Successive mutations in a minibinder against a universal stress protein

The target was a universal stress protein from Gammaproteobacteria, and the sequence used may be one domain of it.

Target sequence: MAIYQHILVAIDLHPTCDEIILKRAHELATMNNATLSAIHAVEHINAYGVAQAYPAVMDLEGEMCAEARKQLAELSSKFSIPADRQYVEVGSPKVVILDKLKKLKSDLIIIGSHGRHGIGILFGSTASAVIHHLTCDALVIKIPDHKIT

Starting binder design: SMTIAEGMKMHSKKLDALIKHPDEEVEIKLGALHRQARLLKRAFLNFLERLLKAAKGNKKAIKEIKKQRKEVKEFFDEQFEKIEKFAKEIEAAN

Predicted starting complex, target first:
Amino acid sequence: MAIYQHILVAIDLHPTCDEIILKRAHELATMNNATLSAIHAVEHINAYGVAQAYPAVMDLEGEMCAEARKQLAELSSKFSIPADRQYVEVGSPKVVILDKLKKLKSDLIIIGSHGRHGIGILFGSTASAVIHHLTCDALVIKIPDHKIT
Amino acid sequence: SMTIAEGMKMHSKKLDALIKHPDEEVEIKLGALHRQARLLKRAFLNFLERLLKAAKGNKKAIKEIKKQRKEVKEFFDEQFEKIEKFAKEIEAAN
């Protein structure tokens, strides 16, 4: 029974939590014979000032994206997500994820959520930012607090 | 483009402002800052490693790059501690 055709999974690049989320996303995509895509949002850094005379001036957003692409590729390869279905976008998670859902015509978004204990509150924020603005189904995967650190 | 020092200062200012004046989106914003700090730390350390390889044979440059590497590690250790402490304070207030 194929309920979903185009699944998007949102990844925060937290190694332990990401594998739990991706495993579930992979299983569901397999069961539905669905396309699976992965996305990570890289938050803007508001640049203060202009390029200085400093010769080692860094393209900070570019370097952050390069690191995020590397980490997403390493994780995605474990779950058969090809490079052309791996997305690193600059912007807030809400804007980036909602835009990608529309462009891919996704019918399911998969997001991790954590408890509100200790640092777990830090890892539930993506779901909170997006859930009330969706036009498709959502699966929120609850991550046990003992796996966050 | 910006320097490592400018990038660290911008992150610290955003975190300090959020702690001082939290709003109804504080959890979302703190989570965003935490993700940003994890990526920034890796980006800065990777950049410094490339500079270190390029500076081989330049004793003065190597010493300065190693000093910056230590400063980056200490800065983000402090930022992670601030973020985690504030997250626990938010939990306790709820």

All structures and all effects on binding described here were predicted computationally, and none was measured.

1. The starting design served as the first working design, the reference against which each new design was compared. The first mutation was A43V, in helix 2 of the binder. A43 was a small residue resting against the target's E63. Modeling suggested that, upon A43V, the binder gained affinity for the target, and the mutation was carried forward. V43 still lay against E63 and now also reached the target's M64 and E67. Nearby, the binder's L39 gained a contact with V42 of the target, while R42 lost its packing against Q71. The likely reason is that the larger nonpolar side chain covered more of the target's helical surface, M64 in particular.

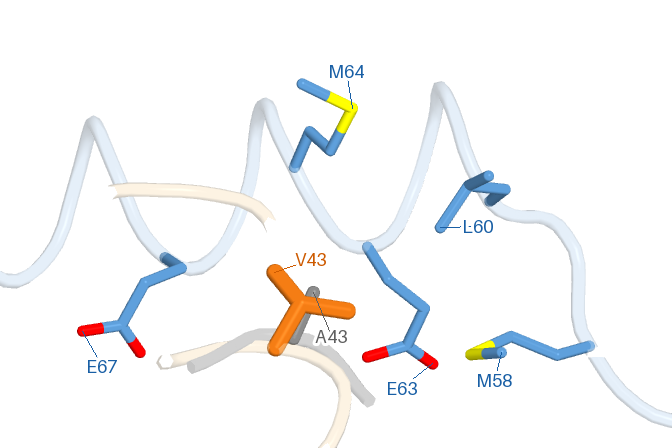
Close-up of A43V, with the old side chain in gray, the new one in orange and the target's M58, L60, E63, M64 and E67 in blue. Here and below, any dashes link polar atoms that lie close in one sampled model; the text counts only contacts that most of the models share.

2. The next mutation, E6T, lay in helix 1. E6 was at the margin of the interface, with only a slight contact to the target's Y54. Predicted binding to the target after E6T improved, tentatively, and T6 joined V43 in the working design. The new residue kept the same slight contact with Y54, and no other contact was seen to change. The mutation exchanged a charged side chain for a smaller, neutral one, but the modelled contacts do not explain the gain.

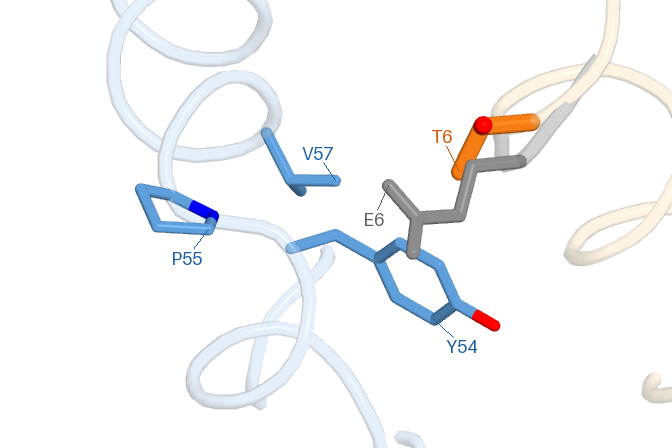
Close-up of E6T, with the target's Y54, P55 and V57.

3. R35Q was then made in helix 2. R35 packed against the target's D12 and formed a salt bridge with its E43, so that one positively charged side chain served two acidic residues. Once the R35Q variant is considered, binding of the binder to the target is expected to decrease relative to the working design, which therefore kept R35. Q35 lost both of these contacts and rested against the target's H40 instead. Glutamine is polar but uncharged and cannot form a salt bridge with E43, which probably accounts for the loss.

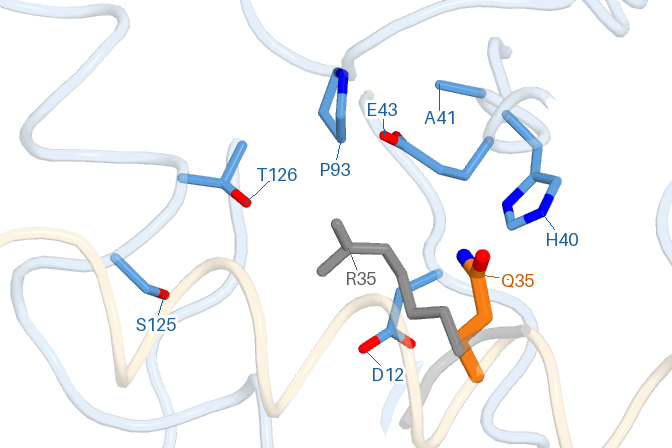
Close-up of R35Q, with the target's D12, H40, A41, E43, P93, S125 and T126.

4. N46S was also made in helix 2. In the working design, N46 formed a hydrogen bond with the target's E67. Swap in N46S and the binder ends up, by prediction, a much weaker binder, so N46 was retained. S46 made no lasting contact with the target. The binder's K14 also lost its packing against Y48, whereas R42 regained Q71, and E91 gained both packing against I121 and a hydrogen bond to its backbone. These gains evidently did not compensate. Serine is polar but shorter than asparagine, and was probably too short to maintain the bond to E67.

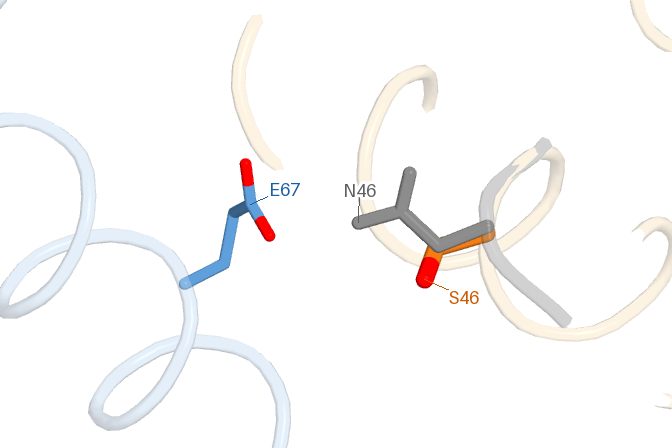
Close-up of N46S, with the target's E67.

5. L39I exchanged one nonpolar residue of helix 2 for another of the same size. L39 was well buried, touching the target's V42, M64, E67 and A68. The complex between the target and the L39I variant was predicted to bind less tightly than the working design, and L39 was kept. Of the four contacts, I39 retained only the one with M64. Since the two side chains are equally greasy, the difference probably lies in shape: isoleucine branches closer to the backbone and seems to have filled this site less well.

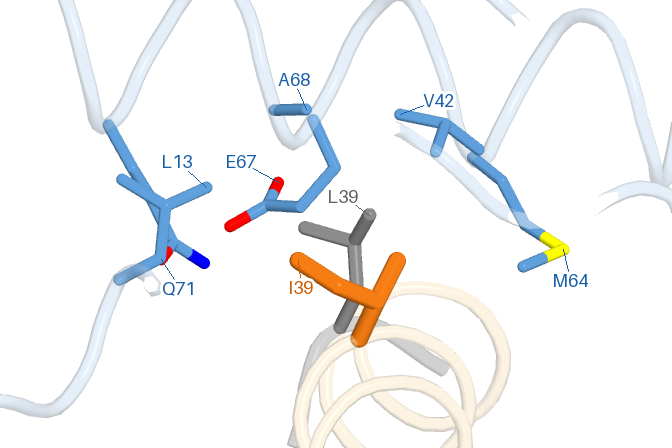
Close-up of L39I, with the target's L13, V42, M64, E67, A68 and Q71.

6. R35N returned to position 35, where the arginine still packed against the target's D12 and paired with E43. In the model, the R35N change seemed to hurt, and severely, so R35 again remained in place. N35 formed a hydrogen bond with D12 but lost the salt bridge with E43. The binder also shifted on the target, and its K14 no longer packed against Y48. As with glutamine, the positive charge was gone, and asparagine is shorter still. One hydrogen bond to D12 was apparently a poor substitute, although the shift makes it hard to assign the loss to a single contact.

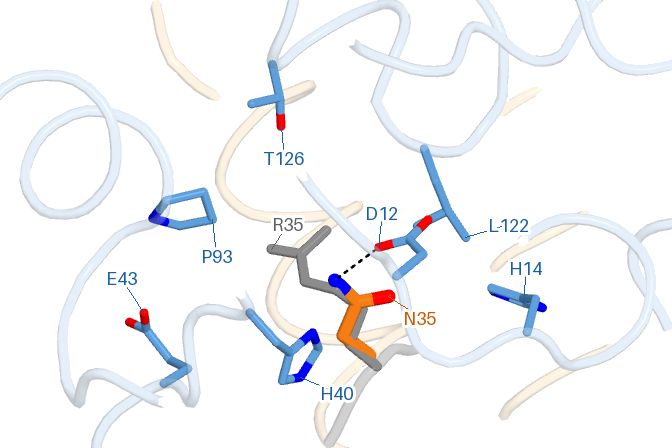
Close-up of R35N, with the target's D12, H14, H40, E43, P93, L122 and T126.

7. E74K reversed a charge in helix 3. E74 had no lasting contact with the target. Modeling suggested that, upon E74K, the binder retained its affinity for the target, and the working design was left unchanged. K74 likewise made no lasting contact. The result is what would be expected of a position away from the interface, where even a reversal of charge has little to act upon.

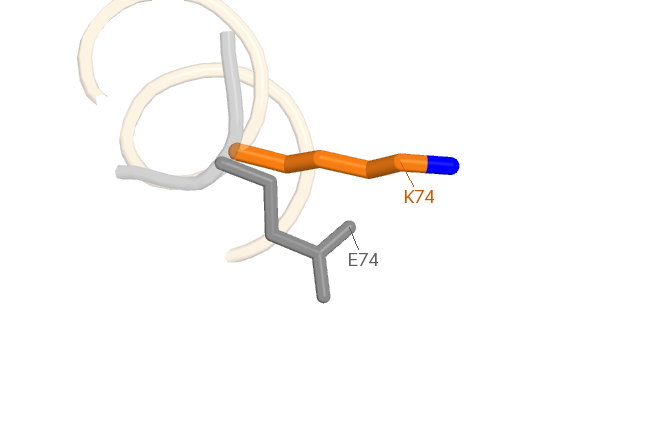
Close-up of E74K, where no target residue is close enough to be drawn.

8. F47R replaced a large aromatic residue of helix 2 with a charged one. F47 made no lasting contact with the target. Predicted binding to the target after F47R improved, tentatively, and R47 was carried forward alongside V43 and T6. The new arginine formed a salt bridge with the target's E63, while the binder's F44 lost its packing against L60. The gain probably came from placing a positive charge within reach of an acidic residue, where the phenylalanine had contributed no contact.

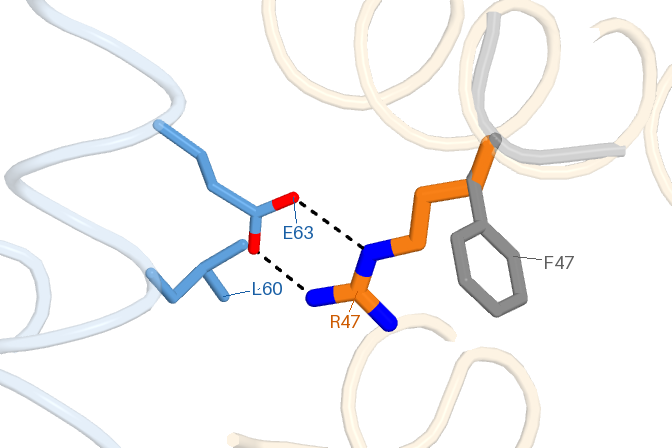
Close-up of F47R, with the target's L60 and E63.

9. H34Y exchanged one aromatic residue of helix 2 for another. H34 lay against the target's L122 and F123. Once the H34Y variant is considered, binding of the binder to the target is expected to stay level with the working design, which kept H34. Y34 preserved both contacts and added a hydrogen bond to the target's H14. Elsewhere, R35 lost its packing against D12, and the hydrogen bond from R38 moved from the backbone of D12 to that of L13. The new bond may have been offset by the weakened contact at D12.

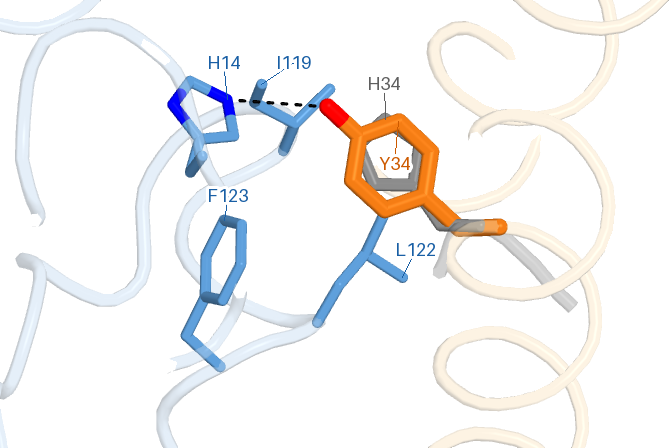
Close-up of H34Y, with the target's H14, I119, L122 and F123.

10. K29T shortened a side chain in helix 2 and removed its charge. K29 packed against the target's Y48. Swap in K29T and the binder ends up, by prediction, binding much like the working design, so the lysine stayed. T29 lost the contact with Y48, while the neighboring I28 of the binder gained packing against S128 and A129. The contact between K29 and Y48 therefore appears to contribute little, or else its loss was balanced by the gains at I28.

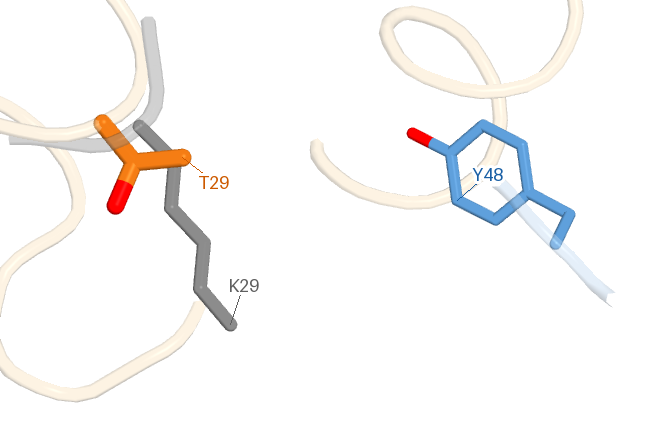
Close-up of K29T, with the target's Y48.

11. A32M introduced a long, flexible nonpolar side chain into helix 2. A32 touched the target's E43 and Y48. The complex between the target and the A32M variant was predicted to bind about as tightly as the working design, and A32 was retained. M32 kept E43 but not Y48, and two contacts elsewhere disappeared: the binder's M2 with L60 and its R38 with H14. The larger side chain thus brought no additional contact, and the modelled losses did not translate into a clear penalty.

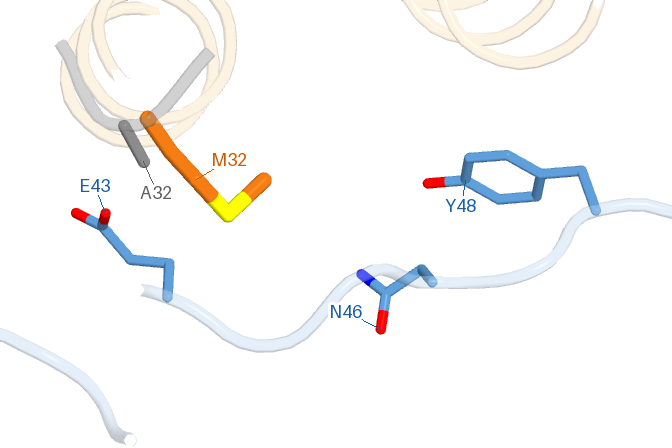
Close-up of A32M, with the target's E43, N46 and Y48.

12. E91R reversed a charge near the end of helix 3. E91 had only a marginal contact with the target's G118. In the model, the E91R change seemed to do nothing of note, and E91 was kept. Yet R91 packed against the target's R116 and formed hydrogen bonds to the backbone of R116 and G118, while the binder's E27 gained a hydrogen bond to S125. A plausible explanation is that the new arginine, lying against another positive charge, met enough repulsion to cancel these gains.

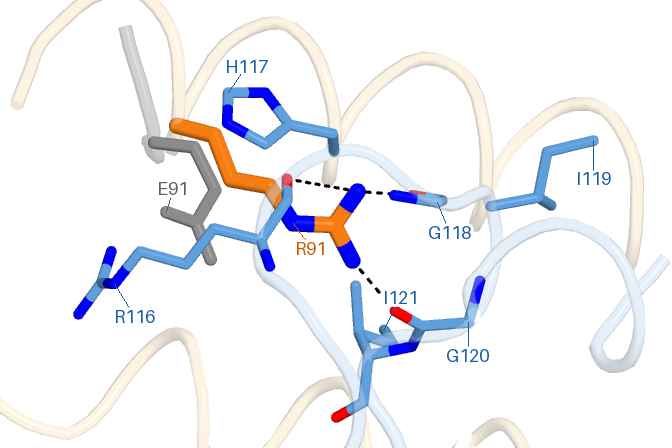
Close-up of E91R, with the target's R116, H117, G118, I119, G120 and I121.

13. L30Y placed an aromatic residue in helix 2. L30 packed against the target's L122. Modeling suggested that, upon L30Y, the binder retained its affinity for the target, and L30 remained in the working design. Y30 packed against F123 instead of L122, and the binder's F44 regained its contact with L60. One nonpolar contact was in effect traded for another, which is consistent with the level result.

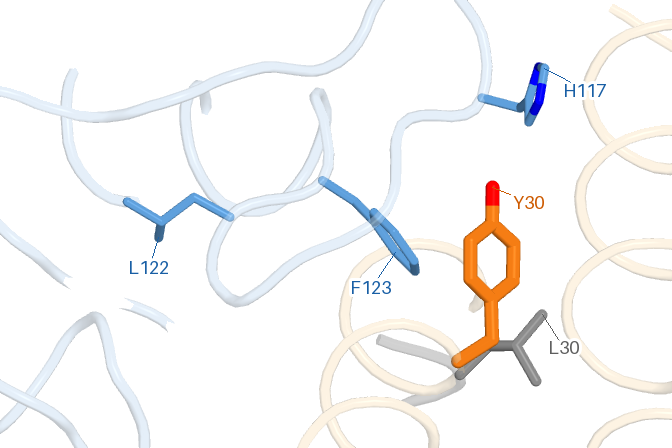
Close-up of L30Y, with the target's H117, L122 and F123.

14. K29L returned to position 29, where the lysine still packed against the target's Y48. Predicted binding to the target after K29L was reduced, tentatively, and K29 stayed. L29 made no lasting contact with the target, although F44 again reached L60. Loss of the Y48 contact cannot by itself explain the result, because threonine had lost the same contact without a predicted penalty. The contacts leave the cause open.

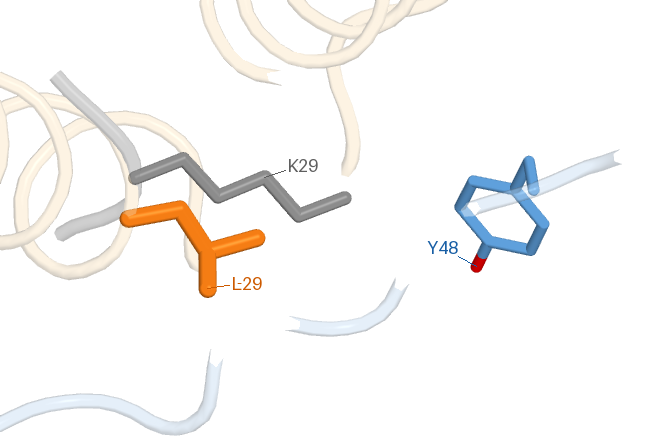
Close-up of K29L, with the target's Y48.

15. R42H was made in helix 2, where R42 packed against the target's E67. Once the R42H variant is considered, binding of the binder to the target is expected to stay level with the working design, so R42 was kept. H42 packed against E67 as the arginine had, and no other contact was seen to change. The preserved contact probably explains why the smaller side chain was tolerated.

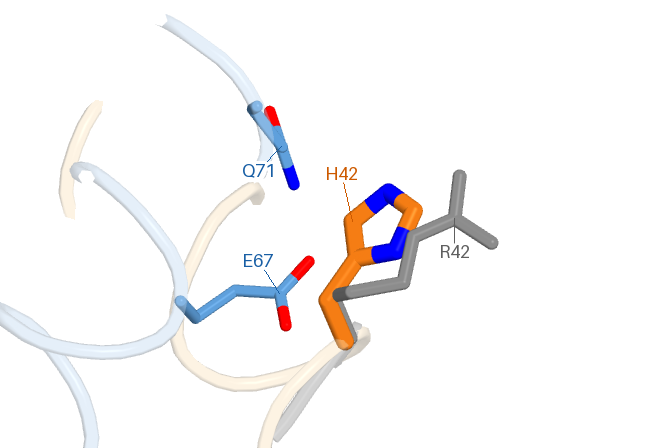
Close-up of R42H, with the target's E67 and Q71.

16. V43F enlarged the residue introduced by the first mutation. V43 lay against the target's E63, M64 and E67. Swap in V43F and the binder ends up, by prediction, a far weaker binder, and V43 was retained. F43 kept all three contacts and added L60. The binder's T3 also gained L60, M10 gained N46, and K14 gained a hydrogen bond to the backbone of H44. Against this, M2 lost L60, L39 lost E67, and R38 lost its hydrogen bond to the backbone of D12. The phenylalanine was probably too bulky for the site and disturbed its surroundings.

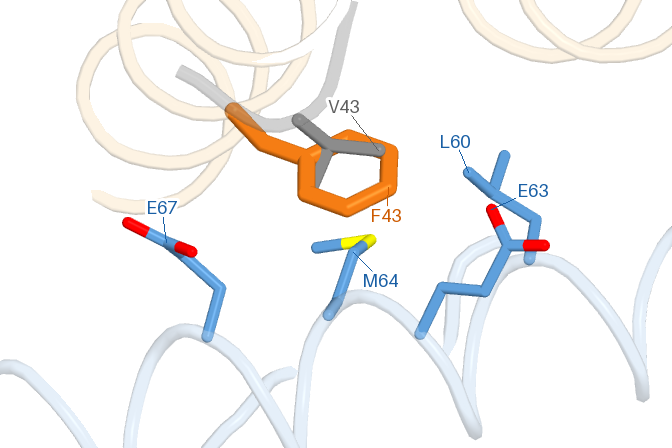
Close-up of V43F, with the target's L60, E63, M64 and E67.

17. K29A reduced position 29 to a small side chain, again removing the lysine's packing against the target's Y48. The complex between the target and the K29A variant was predicted to bind about as tightly as the working design, which remained unchanged. A29 made no lasting contact with the target, and F44 regained L60. As with threonine, loss of the Y48 contact carried no clear predicted cost.

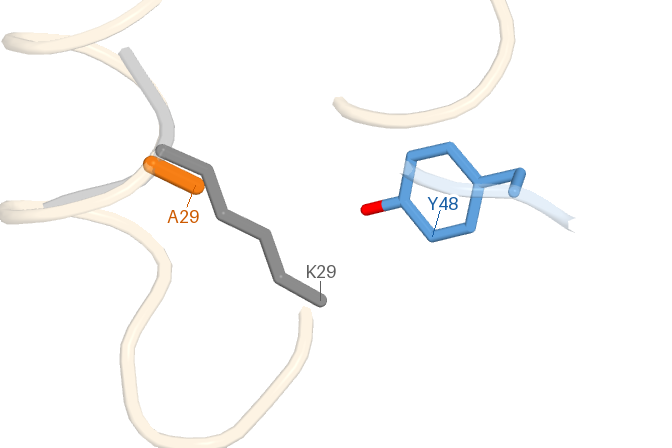
Close-up of K29A, with the target's Y48.

The best design overall was therefore the one carrying A43V, E6T and F47R. It was predicted to bind far better than the starting design, and its interface was modelled with confidence.

Final design: SMTIATGMKMHSKKLDALIKHPDEEVEIKLGALHRQARLLKRVFLNRLERLLKAAKGNKKAIKEIKKQRKEVKEFFDEQFEKIEKFAKEIEAAN

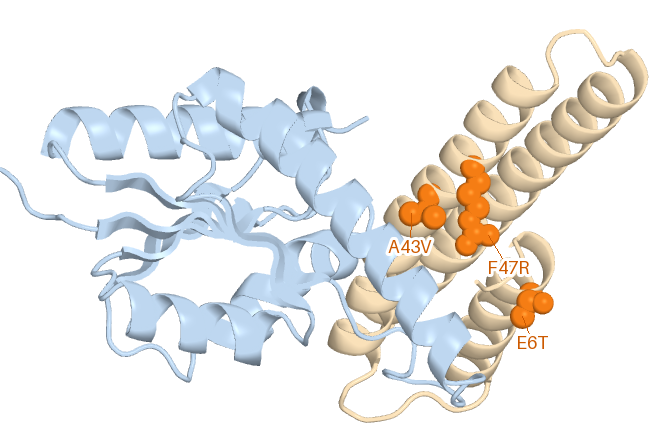
The whole final complex, with the target in pale blue, the binder in pale orange and the side chains that differ from the start as orange spheres.

What this target wants from a binder

The predictions favor a binder whose second helix matches the target's mixture of acidic and nonpolar residues. Position 35 calls for arginine, facing D12 and E43, since both uncharged replacements were predicted to weaken binding. Position 47 also favors arginine, which can pair with E63. At position 46, asparagine bonded to E67 is preferred to the shorter serine.

The nonpolar positions depend on fit as well as greasiness. Position 43, beside M64, favors the medium-sized valine over alanine, and strongly over phenylalanine. Position 39 favors leucine over isoleucine.

Other positions appear more permissive. Histidine or tyrosine served at 34, leucine or tyrosine at 30, alanine or methionine at 32, and arginine or histidine at 42. Position 29 accepted lysine, threonine or alanine, but leucine is best avoided there. In helix 3, reversing the charge at 74 or 91 made little predicted difference. Threonine was preferred to glutamate at position 6, for reasons the contacts do not reveal.

Above all, the predictions advise against removing the charge at 35, shortening 46 or overfilling 43. They also caution against counting contacts alone, as several variants gained contacts without any predicted gain in binding.